The target is a bacterial regulator of ribonuclease activity B domain-containing protein.

Target sequence: MDNIPNKNITIEQLDEMFSNIAEQGQWDLSQPLLWGYFFTDNDLNKLELAMPKIQAMGYSVVGIFQAEKEDVNEPDLFFLHVEKPEIHDSKSLDKRNDEFYIFAYQNGLDSYDGMDVGPVAQ

Starting nanobody, numbered sequentially along the chain: EVKLVESGGGLVQPGGSLRLSCAASGFRFSRYQMGWYRQTPGKQRDLVADIFRTGGTSYGDSVKGRFTISRDNTKNTVYLQMNSLKPEDTAVYYCARFDFDKGLFEIYWGQGTQVTVSS

A model of the two together, with the target as the first chain:
Amino acid sequence: MDNIPNKNITIEQLDEMFSNIAEQGQWDLSQPLLWGYFFTDNDLNKLELAMPKIQAMGYSVVGIFQAEKEDVNEPDLFFLHVEKPEIHDSKSLDKRNDEFYIFAYQNGLDSYDGMDVGPVAQ
Amino acid sequence: EVKLVESGGGLVQPGGSLRLSCAASGFRFSRYQMGWYRQTPGKQRDLVADIFRTGGTSYGDSVKGRFTISRDNTKNTVYLQMNSLKPEDTAVYYCARFDFDKGLFEIYWGQGTQVTVSS
């Protein structure tokens, strides 16, 4: 049984995302692009403990940042931002997302929050 | 209400400099990748530069080395420093907020500011 814990982003949503990137983003999807991946937790220490593990998997750590609160009484929320130059289509990104949903679960993180993409810096 | 308001455009001679600002409101600015696009009449908007949530940047080939994108999360503002301006940089420049929420890519646009480079 291939159940992916807490999976939220579907392949149908990724198909639409890639269509919109091709139409508006203008990045060349056939070349490596810089893909960012985001994990969240209310406990900064959990993200710090996960950081070397994802580095060992071949990802660069951009950093950990705290989400801005609209109300001072909101709980703290932190993001671990990692990145890697990759080539993706919706199928390969869906597979990558599955790996990160599993990673978040295995490391006790609240969630894998998703991805973004931009051109590789030269 | 989400708002992106560009400023700093104008007329400048070749070789000159301009700094564009984009004041953002109505959303959690620090959560979003931001960018600058430009458009000349009759053409599609072209990506000039973008800046990720944590400050990583990228640039289009024609502006690399001349333009610098930056952000100040305490002022909810993204900047474009444009140096060594050329006539081909003449365009309307748009601030952009990139949305990747729920596996969708969408762009929210500002109103634009005109940059004209001519002698």

All structures and binding outcomes here come from computation, not from experiments.

What happens when the binder takes three edits: glutamine 33 to glycine, phenylalanine 52 to leucine and phenylalanine 98 to tryptophan?

Prediction: Binding is expected to be much weaker, so the starting design remains the parent sequence. In the parent, Phe52 (CDR2) rests on target Leu34 and Gly118, Phe98 (CDR3) meets target Trp27, and Gln33 (CDR1) grazes the target strand around Val117. The mutant cannot be placed reliably, and no single edit can be blamed.

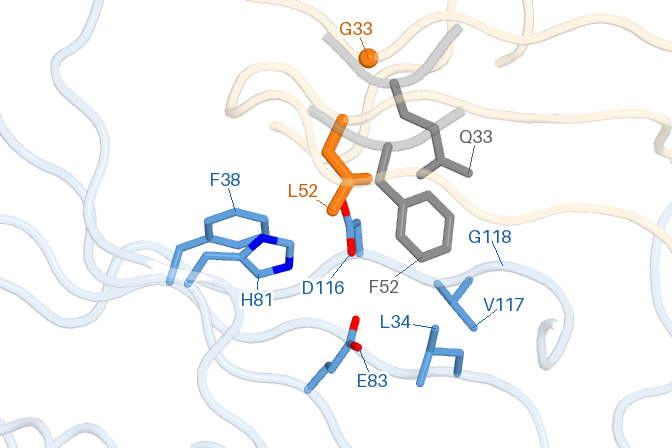
Phenylalanine 52 to leucine and glutamine 33 to glycine, with old side chains gray, new ones orange and target residues, including Leu34 and Val117, blue. These views use one predicted model apiece and draw its polar contacts as dashes; a bond that most other predictions lack is treated as absent in the text.

How does phenylalanine 52 to glycine fare?

Prediction: This edit is predicted to boost binding greatly, and the mutant becomes the parent sequence. Gly52 only brushes target Pro119, and binder Phe105 loses a backbone hydrogen bond to target Asn20. However, binder Arg28 and Gln33 gain hydrogen bonds to the target backbone at Gln66 and Val117, respectively, and binder Arg31 settles against target Phe65. Removing the ring probably lets CDR1 seat better.

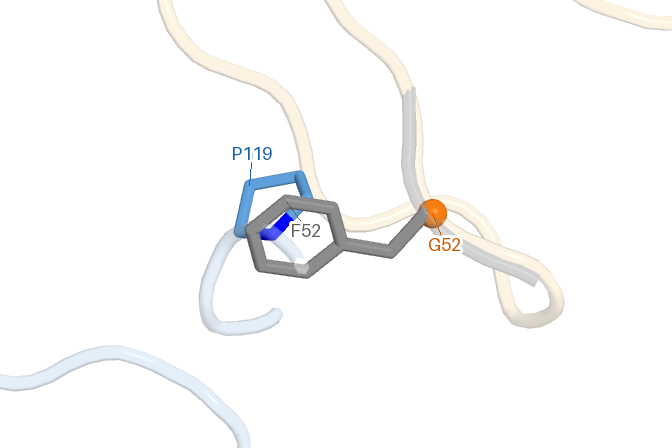
Phenylalanine 52 to glycine near target Pro119, with the old binder laid onto the new pose.

What follows from glutamine 33 to arginine, glycine 103 to isoleucine and isoleucine 107 to aspartate?

Prediction: Modelled binding is much weaker, and the edits are dropped. Arg33 keeps the bond to target Val117 and adds a salt bridge to target Asp116, but the binder sits differently. In CDR3, position 103 still touches the target only lightly, while Asp107 gives up the packing against target Gln24. A new salt bridge does not guarantee a better interface.

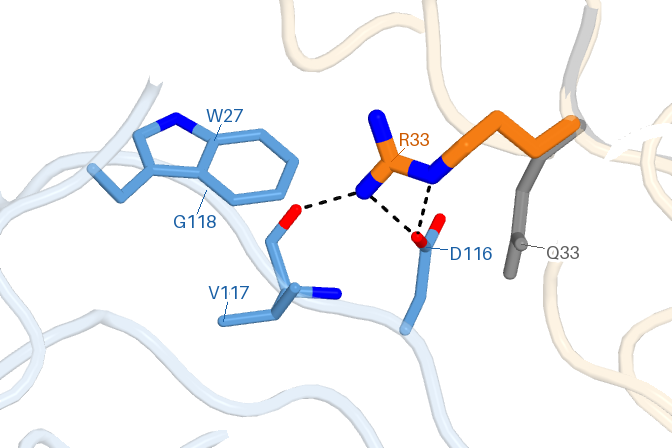
Glutamine 33 to arginine near target Asp116 and Val117, with the old binder laid onto the new pose.

What is the effect of arginine 31 to isoleucine with glycine 103 to isoleucine?

Prediction: The pair is expected to reduce affinity sharply, so the parent sequence stays. Ile31 loses arginine's contact with target Phe65. Ile103 presses against target Ile9 and Gln13, which glycine only skimmed. Meanwhile, binder Lys102 loses its salt bridge to target Asp113, and binder Tyr37 and Phe105 lose contacts with target Gly25. The added bulk may displace CDR3.

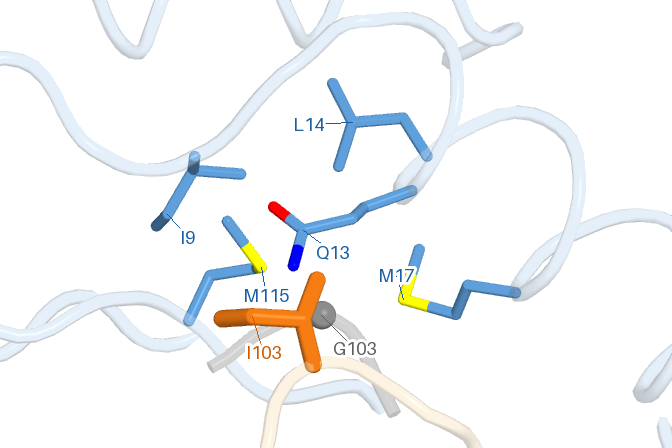
Glycine 103 to isoleucine beside target Ile9, Gln13 and Met17.

And arginine 31 to lysine with glycine 103 to tyrosine?

Prediction: Computed binding is greatly reduced, and neither edit is kept. Lys31 preserves the charge but not the packing against target Phe65, and Tyr103 merely grazes target Gln13. Binder Leu104 and Phe105 gain contacts along the target helix, but binder Gln33 and Tyr37 lose their hydrogen bonds to the target backbone, which may matter more.

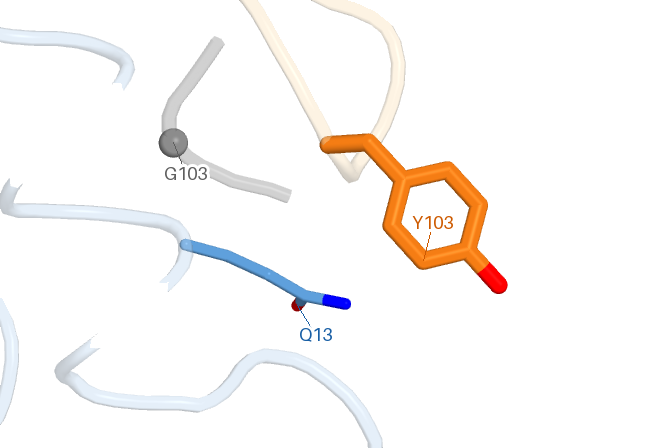
Glycine 103 to tyrosine near target Gln13, with the old binder laid onto the new pose.

What comes of serine 58 to alanine, phenylalanine 100 to leucine and phenylalanine 105 to leucine?

Prediction: These edits are predicted to diminish binding severely and are discarded. In the parent's CDR3, Phe100 lies against target Trp27, Asp116 and Val117, and Phe105 against target Asn20, Ile21, Gly25 and Trp27. Ser58 (CDR2) only skims target Pro119. The mutant has no dependable placement, perhaps because leucine cannot replace the broad faces of the rings.

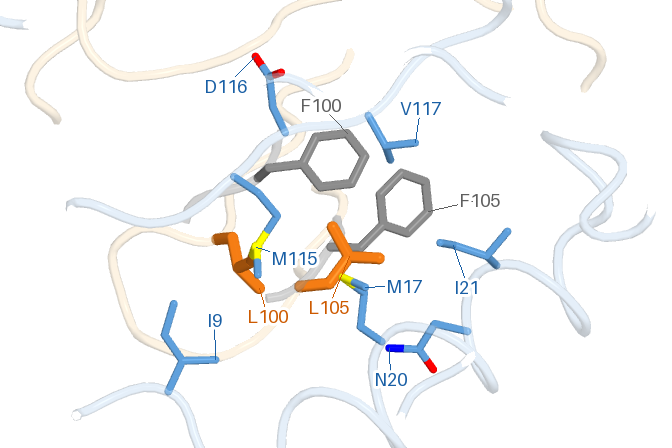
Phenylalanines 100 and 105 to leucine, with target Asn20, Ile21 and Val117.

How does the binder respond to leucine 104 to serine?

Prediction: Modelled binding is improved, and this mutant becomes the parent sequence. Leu104 in CDR3 has no lasting contact with the target, and Ser104 only brushes target Met17, so the contacts do not explain the gain. A small polar residue may simply suit an exposed loop position.

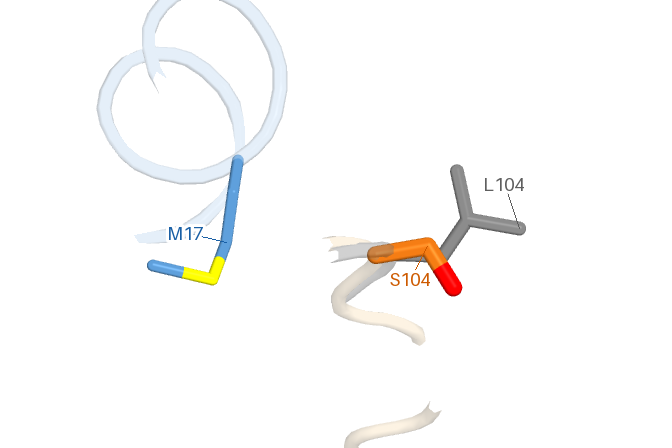
Leucine 104 to serine beside target Met17.

What does phenylalanine 100 to lysine do?

Prediction: It is expected to reduce affinity greatly, so phenylalanine stays. The ring sits among target Ile21, Trp27, Asp116 and Val117, whereas the lysine mutant yields no convincing complex. This largely nonpolar site probably favors an aromatic ring over a buried charge, even with an aspartate nearby.

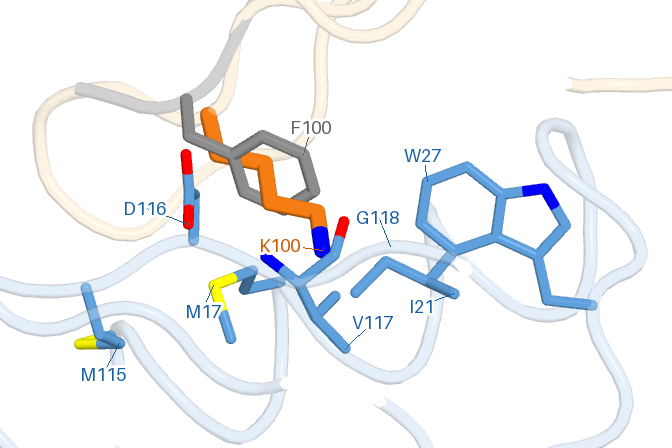
Phenylalanine 100 to lysine among target Ile21, Trp27 and Asp116, with the mutant laid onto the parent's pose.

What about glycine 56 to aspartate with phenylalanine 98 to isoleucine?

Prediction: Computed binding is far weaker, and the parent sequence is retained. Gly56 in CDR2 lies lightly along the target's tail, from Pro119 to Gln122, and Phe98 leans on target Trp27. Aspartate might crowd the tail, or isoleucine might fit the tryptophan poorly, but the mutant has no reliable pose to inspect.

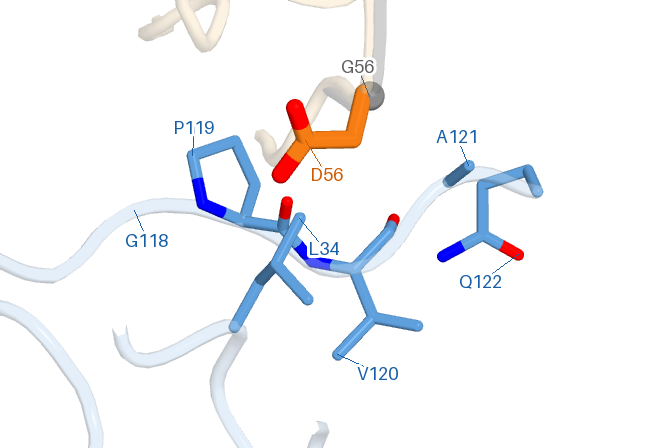
Glycine 56 to aspartate near target Pro119 to Gln122, with the mutant laid onto the parent's pose.

How do arginine 53 to histidine, phenylalanine 98 to tyrosine and phenylalanine 100 to leucine fare together?

Prediction: They are predicted to diminish binding greatly and are left behind. In the parent, Arg53 (CDR2) hydrogen-bonds to target His81 and forms a salt bridge with target Asp116, while both phenylalanines touch target Trp27. The edits alter both patches at once, and the mutant's position on the target is uncertain.

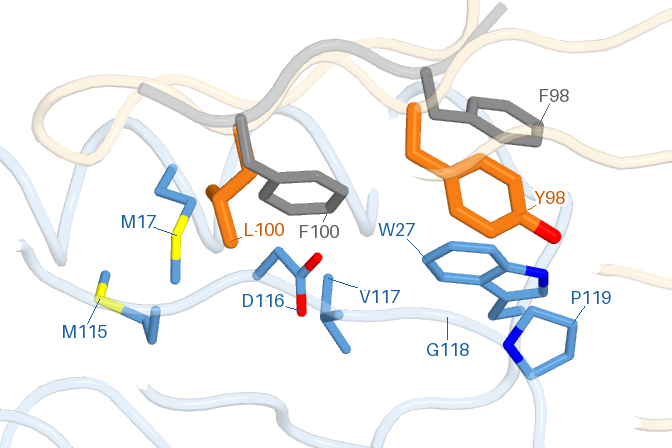
Phenylalanine 100 to leucine and phenylalanine 98 to tyrosine, with target Trp27, Asp116 and Val117.

What results from arginine 28 to histidine, serine 58 to valine and phenylalanine 105 to tyrosine?

Prediction: Binding is expected to be much weaker, so the parent sequence stands. His28 touches target Phe65 and Glu68 but lacks arginine's salt bridge to Glu68 and bond to Gln66. Val58 rests on target Pro119, and Tyr105 adds a hydrogen bond to target Gln26. However, binder framework residues Tyr37, Arg45 and Leu47 lose their hydrogen bonds to target Gly25 and Gln26. The new hydroxyl may disturb that network, though it is not tested alone.

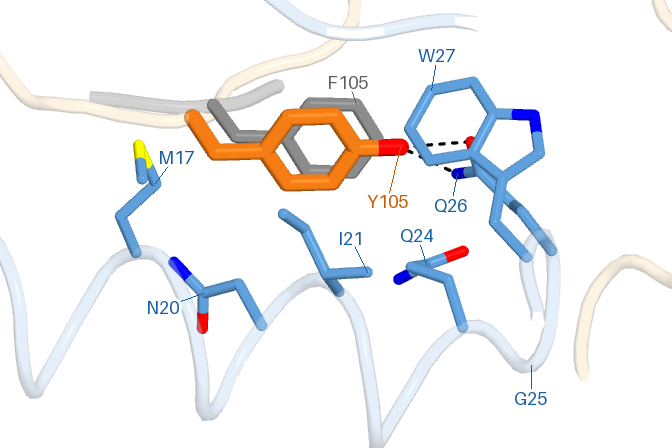
Phenylalanine 105 to tyrosine, with target Asn20, Gly25, Gln26 and Trp27.

What does glycine 103 to tyrosine do on its own?

Prediction: Modelled binding is reduced, and glycine stays. Gly103 lightly touches a target patch that includes Ile9, Gln13 and Met17. Tyrosine packs against the first two and hydrogen-bonds to Gln13, while binder Lys102 gains contacts with target Asp113 and Met115. These additions do not explain the loss. The loop may need glycine's small size or backbone freedom.

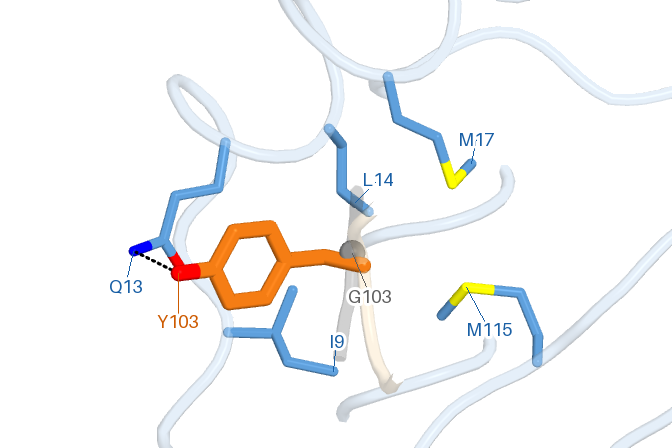
Glycine 103 to tyrosine beside target Ile9, Gln13 and Met115.

What happens with arginine 28 to methionine and phenylalanine 100 to isoleucine?

Prediction: A large drop in affinity is expected, and both edits are dropped. Methionine cannot reproduce Arg28's salt bridge to target Glu68, and isoleucine removes the ring lying against target Ile21 and Trp27. No trustworthy pose emerges. The same holds for every replacement of binder Phe100, making that edit the likelier cause.

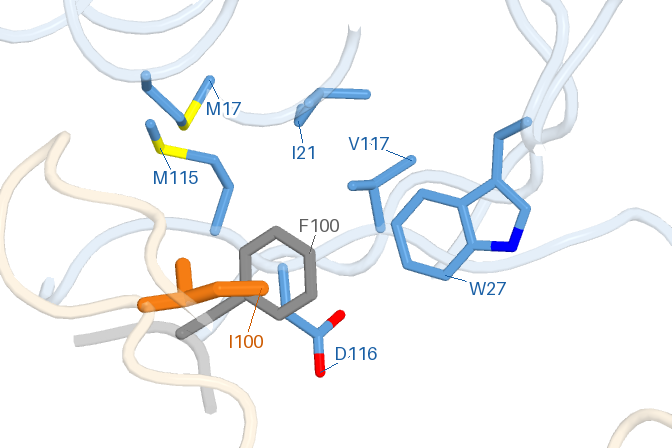
Phenylalanine 100 to isoleucine among target Ile21, Trp27 and Val117.

How does arginine 28 to threonine with arginine 53 to tyrosine compare?

Prediction: The pair is expected to enhance affinity and joins the parent sequence. Thr28 hydrogen-bonds to target Glu68, while Tyr53 lies against target His81 and Asp116 and hydrogen-bonds to the latter. Both arginines' salt bridges disappear, as does a bond from binder Gln33 to target Gly118. Tyrosine's ring and polar tip plausibly suit this patch, but either edit could supply the gain.

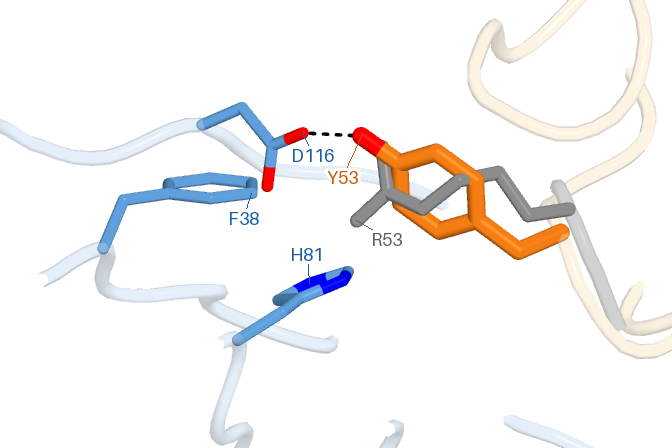
Arginine 53 to tyrosine, with target Phe38, His81 and Asp116.

What is the effect of threonine 28 to methionine with aspartate 50 to phenylalanine?

Prediction: Computed binding is essentially unchanged, so the parent sequence is kept. Met28 trades the hydrogen bond to target Glu68 for packing. Phe50 in CDR2 keeps aspartate's packing against target Trp27 and Pro119 and adds Gly118, but loses the hydrogen bond to Trp27. Extra packing may roughly offset the lost polar contacts.

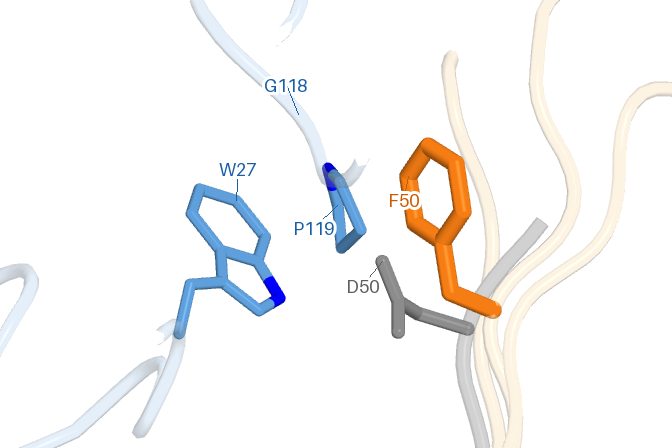
Aspartate 50 to phenylalanine beside target Trp27, Gly118 and Pro119.

What comes of glutamine 33 to asparagine, threonine 54 to serine and lysine 102 to arginine?

Prediction: Modelled binding is stronger, and all three edits are carried forward. Asn33 keeps the bond to the backbone of target Val117. Ser54 in CDR2 hydrogen-bonds to target Glu83, where threonine had no stable partner. Arg102 replaces the salt bridge to target Asp113 with packing against that residue and target Ile9. Binder Tyr53 gains a bond to target His81, while binder Thr28 loses its bond to target Glu68. The edits' separate contributions are unknown.

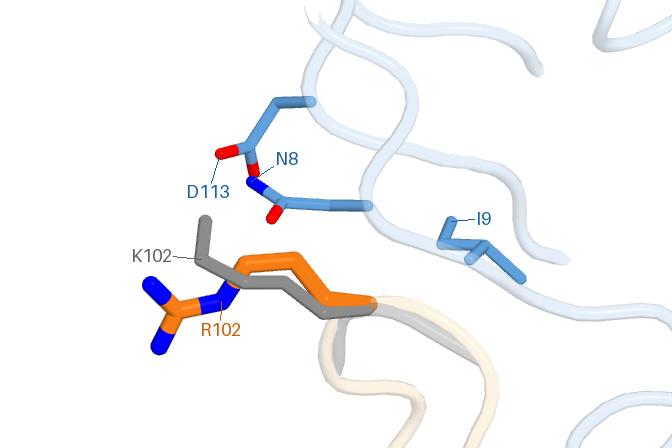
Lysine 102 to arginine, with target Asn8, Ile9 and Asp113.

How does threonine 57 to lysine fare?

Prediction: Expected affinity is about the same, and threonine stays. Either side chain at this CDR2 position only grazes the target around Pro119 and Val120, which suggests it contributes little.

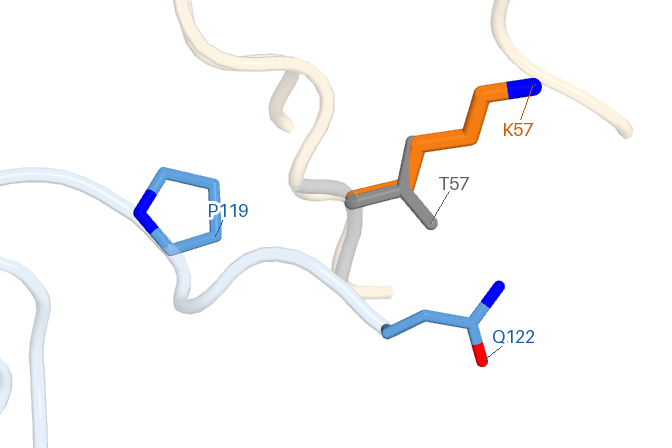
Threonine 57 to lysine near target Pro119 and Gln122.

The best design carries Thr28, Asn33, Gly52, Tyr53, Ser54, Arg102 and Ser104 as its changes from the start. Its interface is modelled with confidence, and its predicted binding is much stronger than that of the starting nanobody.

Final sequence: EVKLVESGGGLVQPGGSLRLSCAASGFTFSRYNMGWYRQTPGKQRDLVADIGYSGGTSYGDSVKGRFTISRDNTKNTVYLQMNSLKPEDTAVYYCARFDFDRGSFEIYWGQGTQVTVSS

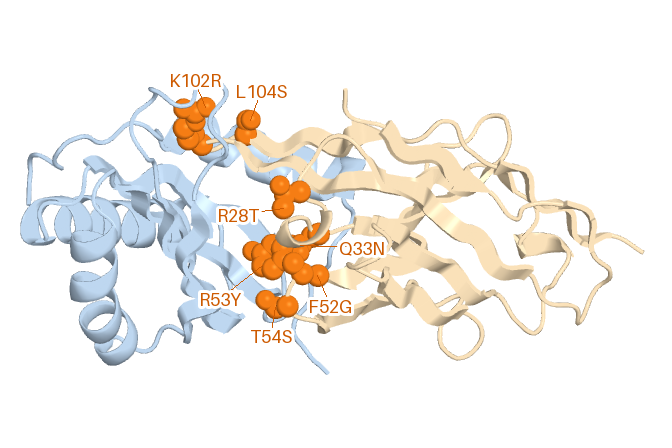
The final complex, with the target pale blue, the binder pale orange and side chains that differ from the start as orange spheres.

The predictions favor a binder that gathers Phe98, Phe100 and Phe105 around target Trp27, with the latter two also reaching the helix at Ile21. The evidence is clearest for Phe100, since the others change only in combination. Around this core, binder Tyr37, Arg45 and Leu47 hydrogen-bond to target Gly25 and Gln26, and an amide side chain at binder position 33 bonds to the backbone of target Val117.

In CDR2, the predictions strongly favor glycine at 52. Tyr53 and Ser54, each introduced alongside other edits, offer hydroxyls to target His81, Asp116 and Glu83. In CDR3, glycine is preferred at 103 and serine over leucine at 104, while binder positions 28, 50 and 57 appear more tolerant. The changes to avoid are replacing the core phenylalanines, adding bulk at 103, and gaining local contacts at the expense of the framework's hydrogen bonds.